# Fitting a nanobody to a patch of grease and charge

How do you cover a few greasy side chains when charges crowd in all around them? That is the problem at this site on the small subunit of acetolactate synthase from Actinomycetes. Leucine, phenylalanine and valine lie on helices among glutamates, arginines and a lysine, so a binder must suit both kinds of surface at once.

The target: MVARQLALIKVRTGAGTRGQVIEAVNLFRANIIDVSTESLTIEATGTQEKLEALLRVLEPYGICETVQSGVVALSRGPKGMTNSK

The starting nanobody: QVQLVESGGGLVQAGGSLRLSCAASESLDNGVPMGWFRQAPGPEREFVATIDIADGSTYYRNSVKGRFTISRDNAKNTVYLQMNNMKPEDTAVYYCAAARYDSSSRYSPNLYWGQGTQVTVSS

Every structure and outcome here is a computational estimate, and nothing has been measured. Residues are numbered sequentially along each chain, without an antibody numbering scheme. Mutations are always in the binder, and each mutant is built on and compared with the working design, the best one so far.

## 1. T50I+Y101H

Problem: In CDR2, T50 touches target L27 and hydrogen-bonds to its backbone. In CDR3, Y101 rests against target R56. True or false: T50I+Y101H is predicted to outperform the starting design.

Solution: False, it falls far behind, with no reliable placement on the target. Isoleucine lacks threonine's hydroxyl, so a lost hydrogen bond is a plausible cause, though Y101H may contribute.

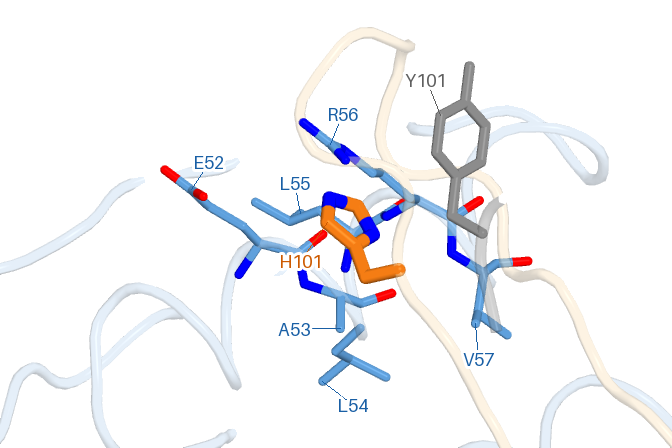
Y101H, overlaid on the earlier pose near target E52, A53 and R56, with the old side chain gray, the new one orange and target residues blue. Each close-up shows one of several predicted models, with close polar atoms joined by dashes; the description keeps to bonds found in a majority of the models.

## 2. D52K+T58E

Problem: In CDR2, D52 grazes target K50 and T58 grazes target R29. Is D52K+T58E expected to enhance or reduce affinity?

Solution: Expected to reduce it sharply, and no convincing complex emerges. The new lysine may repel target K50, outweighing anything the glutamate offers.

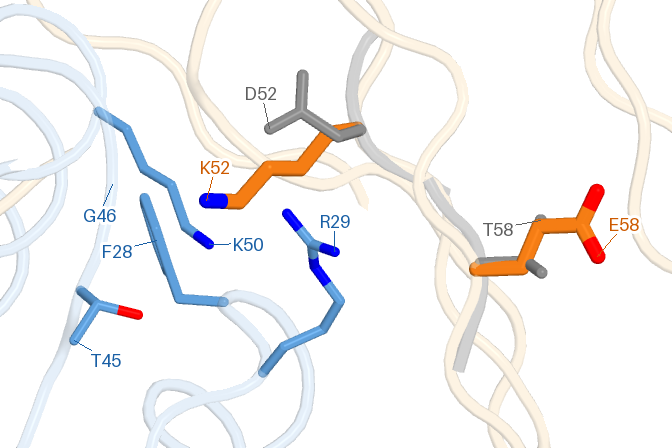
D52K+T58E, overlaid on the earlier pose near target R29 and K50.

## 3. G31K+T50I+L111I

Problem: G31 in CDR1 brushes target E49 and K50, T50 bonds to the target L27 backbone, and L111 in CDR3 contacts target E23 and V57. Would G31K+T50I+L111I be a stronger or weaker candidate?

Solution: Much weaker, the model suggests, and its pose is uncertain. T50I is again a suspect, but the two accompanying mutations prevent a firm assignment.

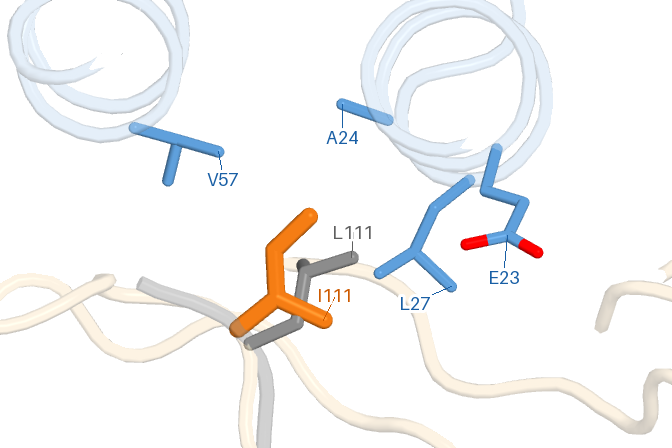
L111I with target E23, L27 and V57.

## 4. P33K+Y59F

Problem: P33 in CDR1 sits on target L27 and F28, while Y59 in CDR2 lies against target R29. Does P33K+Y59F help or harm predicted binding?

Solution: It harms it badly, leaving no trustworthy pose. Putting a charged lysine against two hydrophobic residues seems a likelier cause than removing tyrosine's hydroxyl.

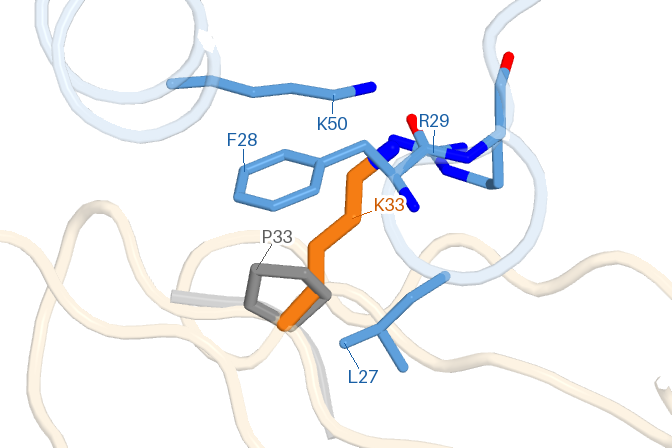
P33K, overlaid on the earlier pose near target L27 and F28.

## 5. D29S+Y101M

Problem: D29 in CDR1 has no lasting target contact, and Y101 leans on target R56. Is D29S+Y101M predicted to be deleterious to binding?

Solution: No, it is advantageous and becomes the working design. S29 hydrogen-bonds to target E49, and M101 makes a backbone hydrogen bond with target R56. A neutral hydroxyl probably approaches glutamate more easily than aspartate does, although either mutation could supply the gain.

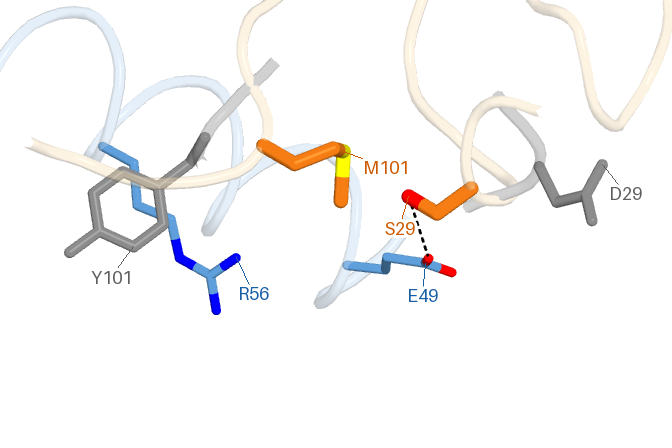
D29S+Y101M with target E49 and R56.

## 6. G35P+N110D

Problem: G35 in CDR1 just reaches target L27. N110 in CDR3 touches target V57 and Y61 and hydrogen-bonds to the latter. True or false: G35P+N110D is predicted to outperform the working design.

Solution: False, it does far worse and cannot be placed with confidence. Proline may distort the strand at position 35, while aspartate gives up asparagine's hydrogen-bond donor and brings charge next to a valine.

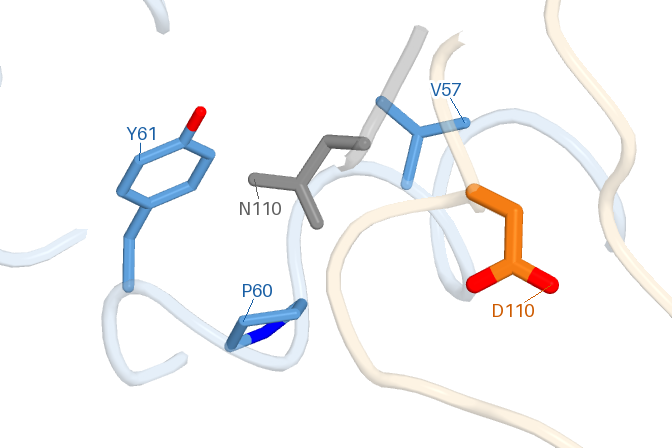
N110D, overlaid on the earlier pose near target V57, P60 and Y61.

## 7. P33V+A54S

Problem: P33 covers target L27 and F28, while A54 in CDR2 makes no consistent contact. Is P33V+A54S expected to enhance or reduce affinity?

Solution: Expected to enhance it, so both mutations are kept. V33 holds the same partners, S54 stays off the target, and binder V32 now meets target K50 and A53. Binder T50 and S57 lose contact with target R29, as does L111 with target E23. Replacing proline may let CDR1 settle more closely while remaining hydrophobic.

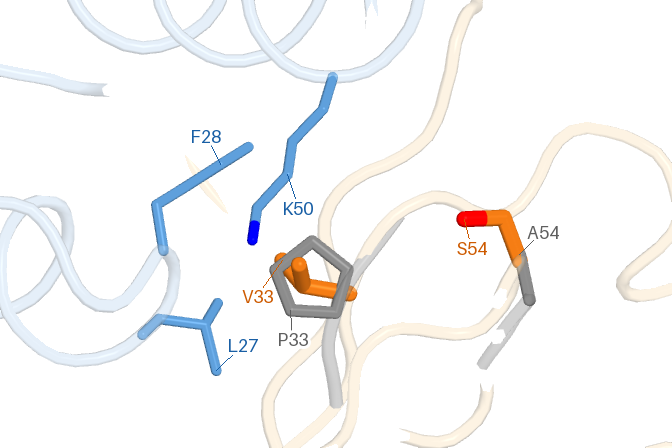
P33V+A54S with target L27, F28 and K50.

## 8. D55E+A99V+S103I

Problem: D55 in CDR2 forms a salt bridge with target R4. In CDR3, A99 touches target F28 and S103 skims target R56. Would D55E+A99V+S103I be a stronger or weaker candidate?

Solution: Stronger, by prediction, and all three carry forward. E55 preserves the salt bridge, and V99 reaches target V57 as well as F28, though binder N110 loses V57. I103 has no stable contact yet. Valine plausibly fills hydrophobic space that alanine leaves empty, but its share of the gain is not isolated.

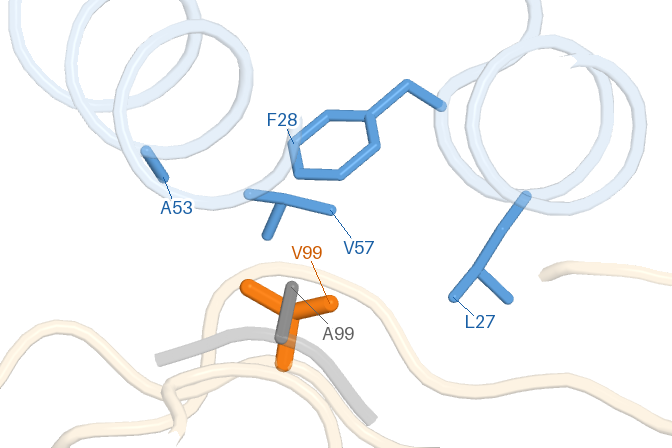
A99V with target L27, F28, A53 and V57.

## 9. M101Y+D102S

Problem: M101 now lies along target E52, A53 and R56, and its neighbor D102 grazes R56. Does M101Y+D102S help or harm predicted binding?

Solution: It harms it greatly. Y101 contacts target F28, K50 and A53, while S102 brushes target E49. Binder V32 loses target K50 and A53, and V33 loses target L27, despite new contacts from F37 and S57. The restored ring may displace CDR1, and removing aspartate may also cost some attraction to R56.

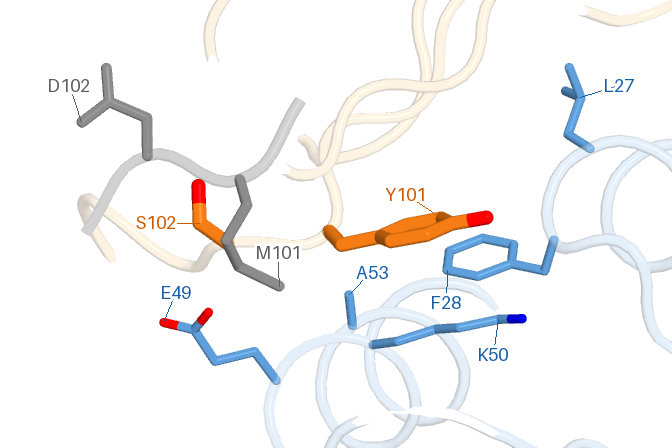
M101Y+D102S near target F28, E49, K50 and A53, with the old binder overlaid on the new pose.

## 10. D52N+Y59R

Problem: D52 by now forms a salt bridge with target K50, and Y59 still contacts target R29. Is D52N+Y59R predicted to be deleterious to binding?

Solution: Yes, severely, and no dependable pose is found. Asparagine cannot keep the salt bridge, and the new arginine would face another arginine. Either could explain the loss.

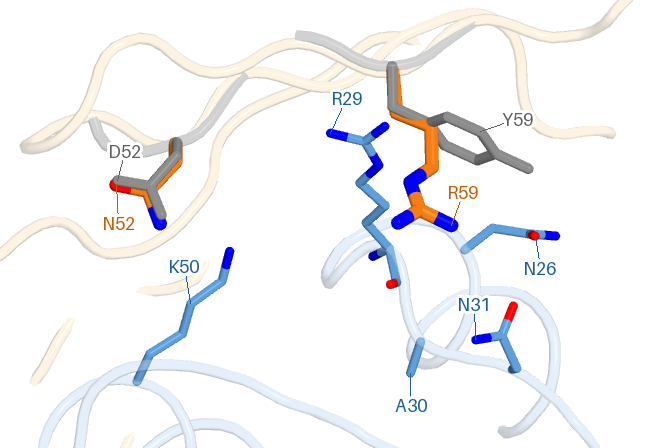
D52N+Y59R, overlaid on the earlier pose near target R29 and K50.

## 11. G31I+Y107H

Problem: Neither G31 in CDR1 nor Y107 in CDR3 currently holds a target contact. True or false: G31I+Y107H is predicted to outperform the working design.

Solution: True, and it becomes the new working design. I31 stays clear of the target, H107 only grazes target R56, and binder M101 loses target E52, A53 and R56. These contacts do not explain the improvement.

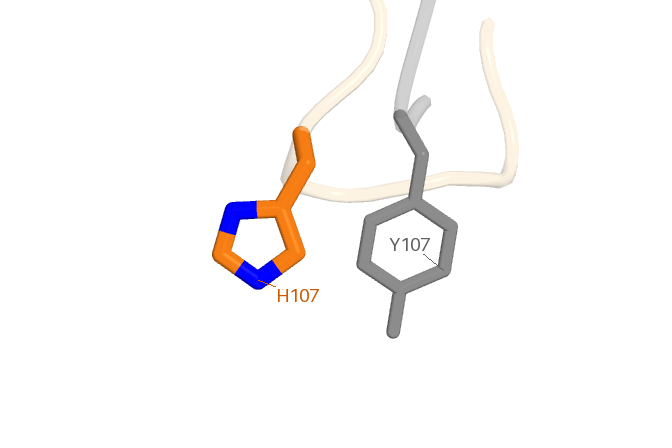
Y107H, with no target residue close enough to draw.

## 12. Y59E+S105Y

Problem: Y59 rests on target R29, and S105 in CDR3 has a backbone hydrogen bond with target R56. Is Y59E+S105Y expected to enhance or reduce affinity?

Solution: Expected to do neither, so the working design stands. E59 touches R29 without forming a salt bridge, and binder T50 also reaches R29. Y105 retains the hydrogen bond, presumably because a backbone interaction asks little of the side chain.

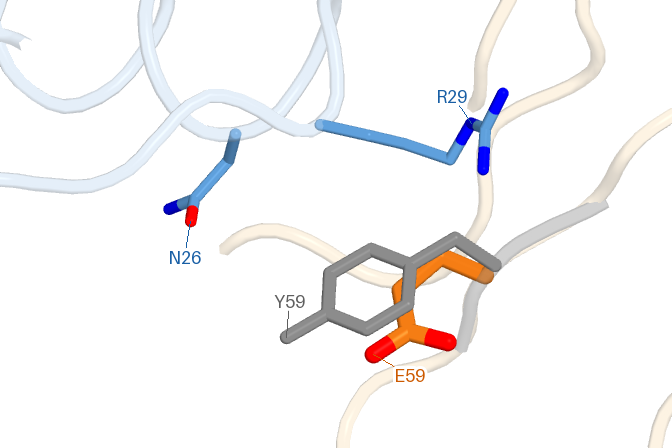
Y59E with target N26 and R29.

## 13. V33Y+R106W

Problem: V33 sits against target L27 and F28, and R106 in CDR3 lightly touches target R56. Would V33Y+R106W be a stronger or weaker candidate?

Solution: Weaker, in the prediction. Y33 keeps both partners and adds target K50, while W106 remains marginal. Binder E55 gains a salt bridge to K50, among other new contacts, but V32 loses target A53 and V99 loses target V57. The large ring may pry neighboring hydrophobic contacts apart.

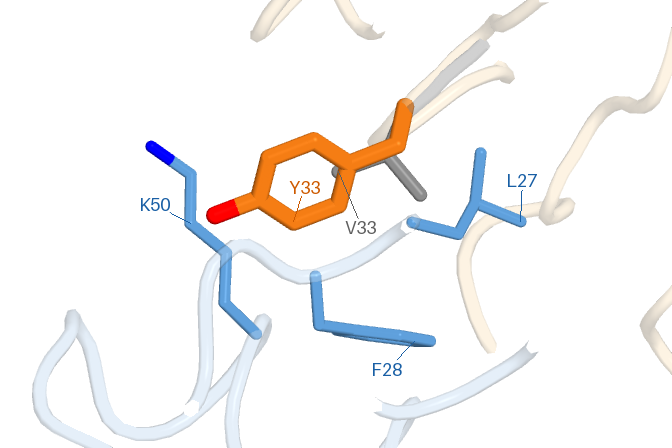
V33Y with target L27, F28 and K50.

## 14. T50L+I103L+S108R

Problem: T50 still bonds to the target L27 backbone. In CDR3, I103 now rests on target R56, which S108 grazes. Does T50L+I103L+S108R help or harm predicted binding?

Solution: It harms it heavily, and the binder adopts a different pose. L50 lands on target A53 and V57, L103 loses contact, and R108 brushes target G16. Losing threonine's hydrogen bond may unseat the binder, as might placing an arginine near R56.

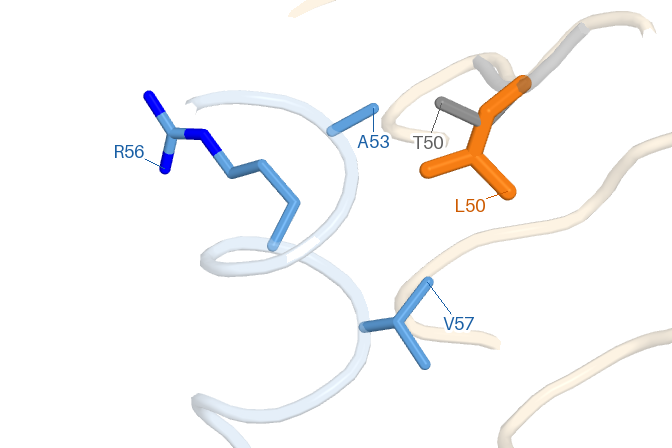
T50L near target A53, R56 and V57, with the old binder overlaid on the new pose.

## 15. T50I+I103K

Problem: T50 both touches and hydrogen-bonds to target L27, while I103 contacts target R56. Is T50I+I103K predicted to be deleterious to binding?

Solution: Yes, strongly. I50 still touches L27 but lacks the hydrogen bond, and K103 only skims R56, which may repel it. Every mutant lacking T50 has fared far worse, suggesting that its hydroxyl matters, although it is never replaced alone.

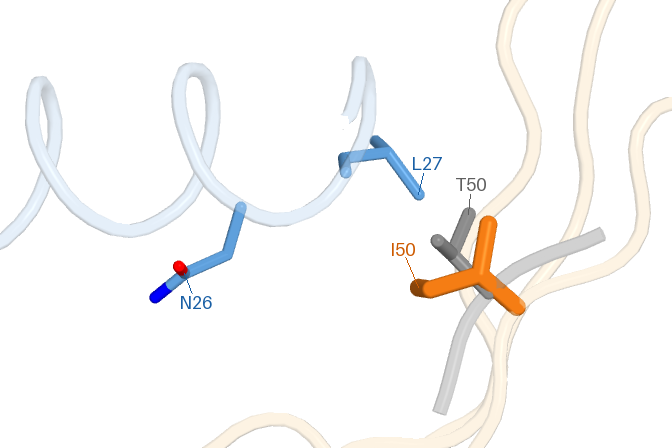
T50I with target N26 and L27.

## 16. T58N+V99L

Problem: T58 just reaches target R29, and V99 sits against target F28 and V57. True or false: T58N+V99L is predicted to outperform the working design.

Solution: False, it does much worse, and the pose shifts. N58 makes no steady contact. L99 adds target A53 and binder F37 gains target N26, but V32 loses A53 and V33 loses target F28. Leucine may overfill a space that valine fits, taking partners from CDR1.

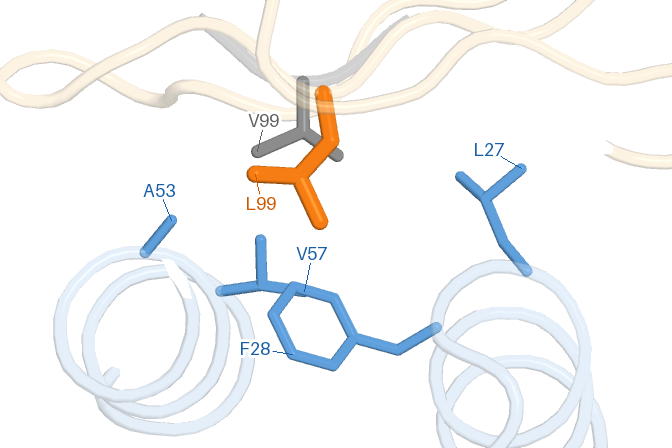
V99L with target L27, F28, A53 and V57.

## 17. I103T+S105G+S108D

Problem: All three CDR3 positions face target R56: I103 rests on it, S105 has a backbone hydrogen bond with it, and S108 grazes it. Is I103T+S105G+S108D expected to enhance or reduce affinity?

Solution: Expected to do neither, and it is not kept. T103 and G105 lose contact, while D108 stays peripheral. Binder R106 picks up a backbone hydrogen bond with R56, so the loop may simply trade one interaction for another.

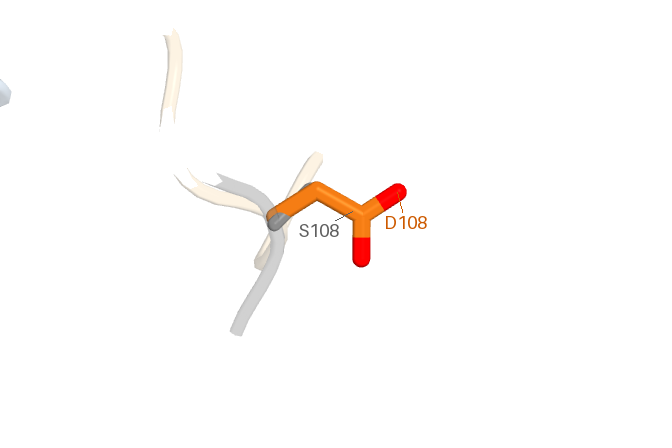
S108D, with no target residue close enough to draw.

## 18. Y59L+M101S

Problem: Y59 lies against target R29, and M101 now touches target E49. Would Y59L+M101S be a stronger or weaker candidate?

Solution: Neither; it is predicted to be about equivalent, and the working design stays. L59 keeps R29, which binder T50 also reaches, and S101 touches and hydrogen-bonds to E49. That bond may offset the loss of methionine's bulk.

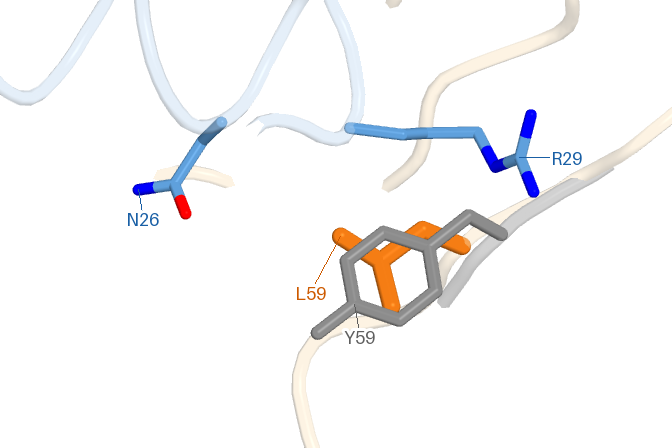
Y59L with target N26 and R29.

## What this target wants

The best design is mutant 11, predicted to bind far better than the start and with a confidently modelled interface. It carries D29S+G31I+P33V+A54S+D55E+A99V+Y101M+S103I+Y107H.

Its sequence: QVQLVESGGGLVQAGGSLRLSCAASESLSNIVVMGWFRQAPGPEREFVATIDISEGSTYYRNSVKGRFTISRDNAKNTVYLQMNNMKPEDTAVYYCAAVRMDISSRHSPNLYWGQGTQVTVSS

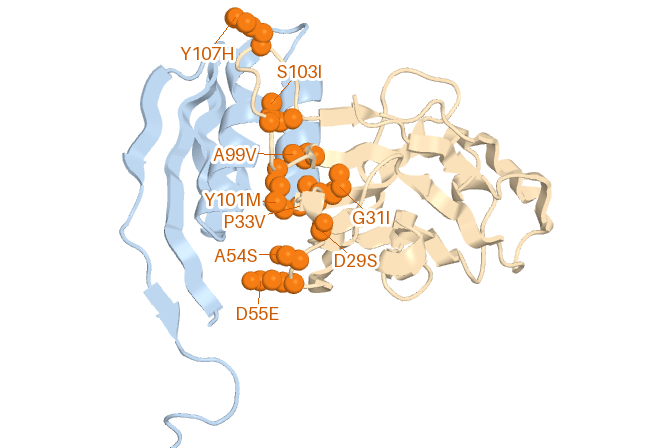
The final complex, with the target pale blue, the binder pale orange and side chains that differ from the start as orange spheres.

Because mutations always come in groups, each preference is an inference. The predictions favor compact hydrophobic side chains at the center: binder V33 on target L27 and F28, V99 on target F28 and V57, and V32 on target K50 and A53. Binder L111 also covers V57, while framework F37, F47 and W113 meet the helix bearing target E23, N26 and L27.

Around that center, they favor specific polar partners. Binder T50 hydrogen-bonds to the target L27 backbone, and N110 to the target A53 backbone. Binder D52, E55 and R45 form salt bridges with target K50, R4 and E23, respectively. The edges look more forgiving: position 59 accepts glutamate or leucine, 101 accepts serine, and the CDR3 stretch facing target R56 tolerates several changes.

The predictions argue against a purely greasy residue at 50, losing the acid at 52, lysine or tyrosine at 33, leucine at 99, a return to tyrosine at 101, and new positive charges beside the target's own. They favor a snug hydrophobic fit that leaves the surrounding hydrogen bonds and salt bridges intact.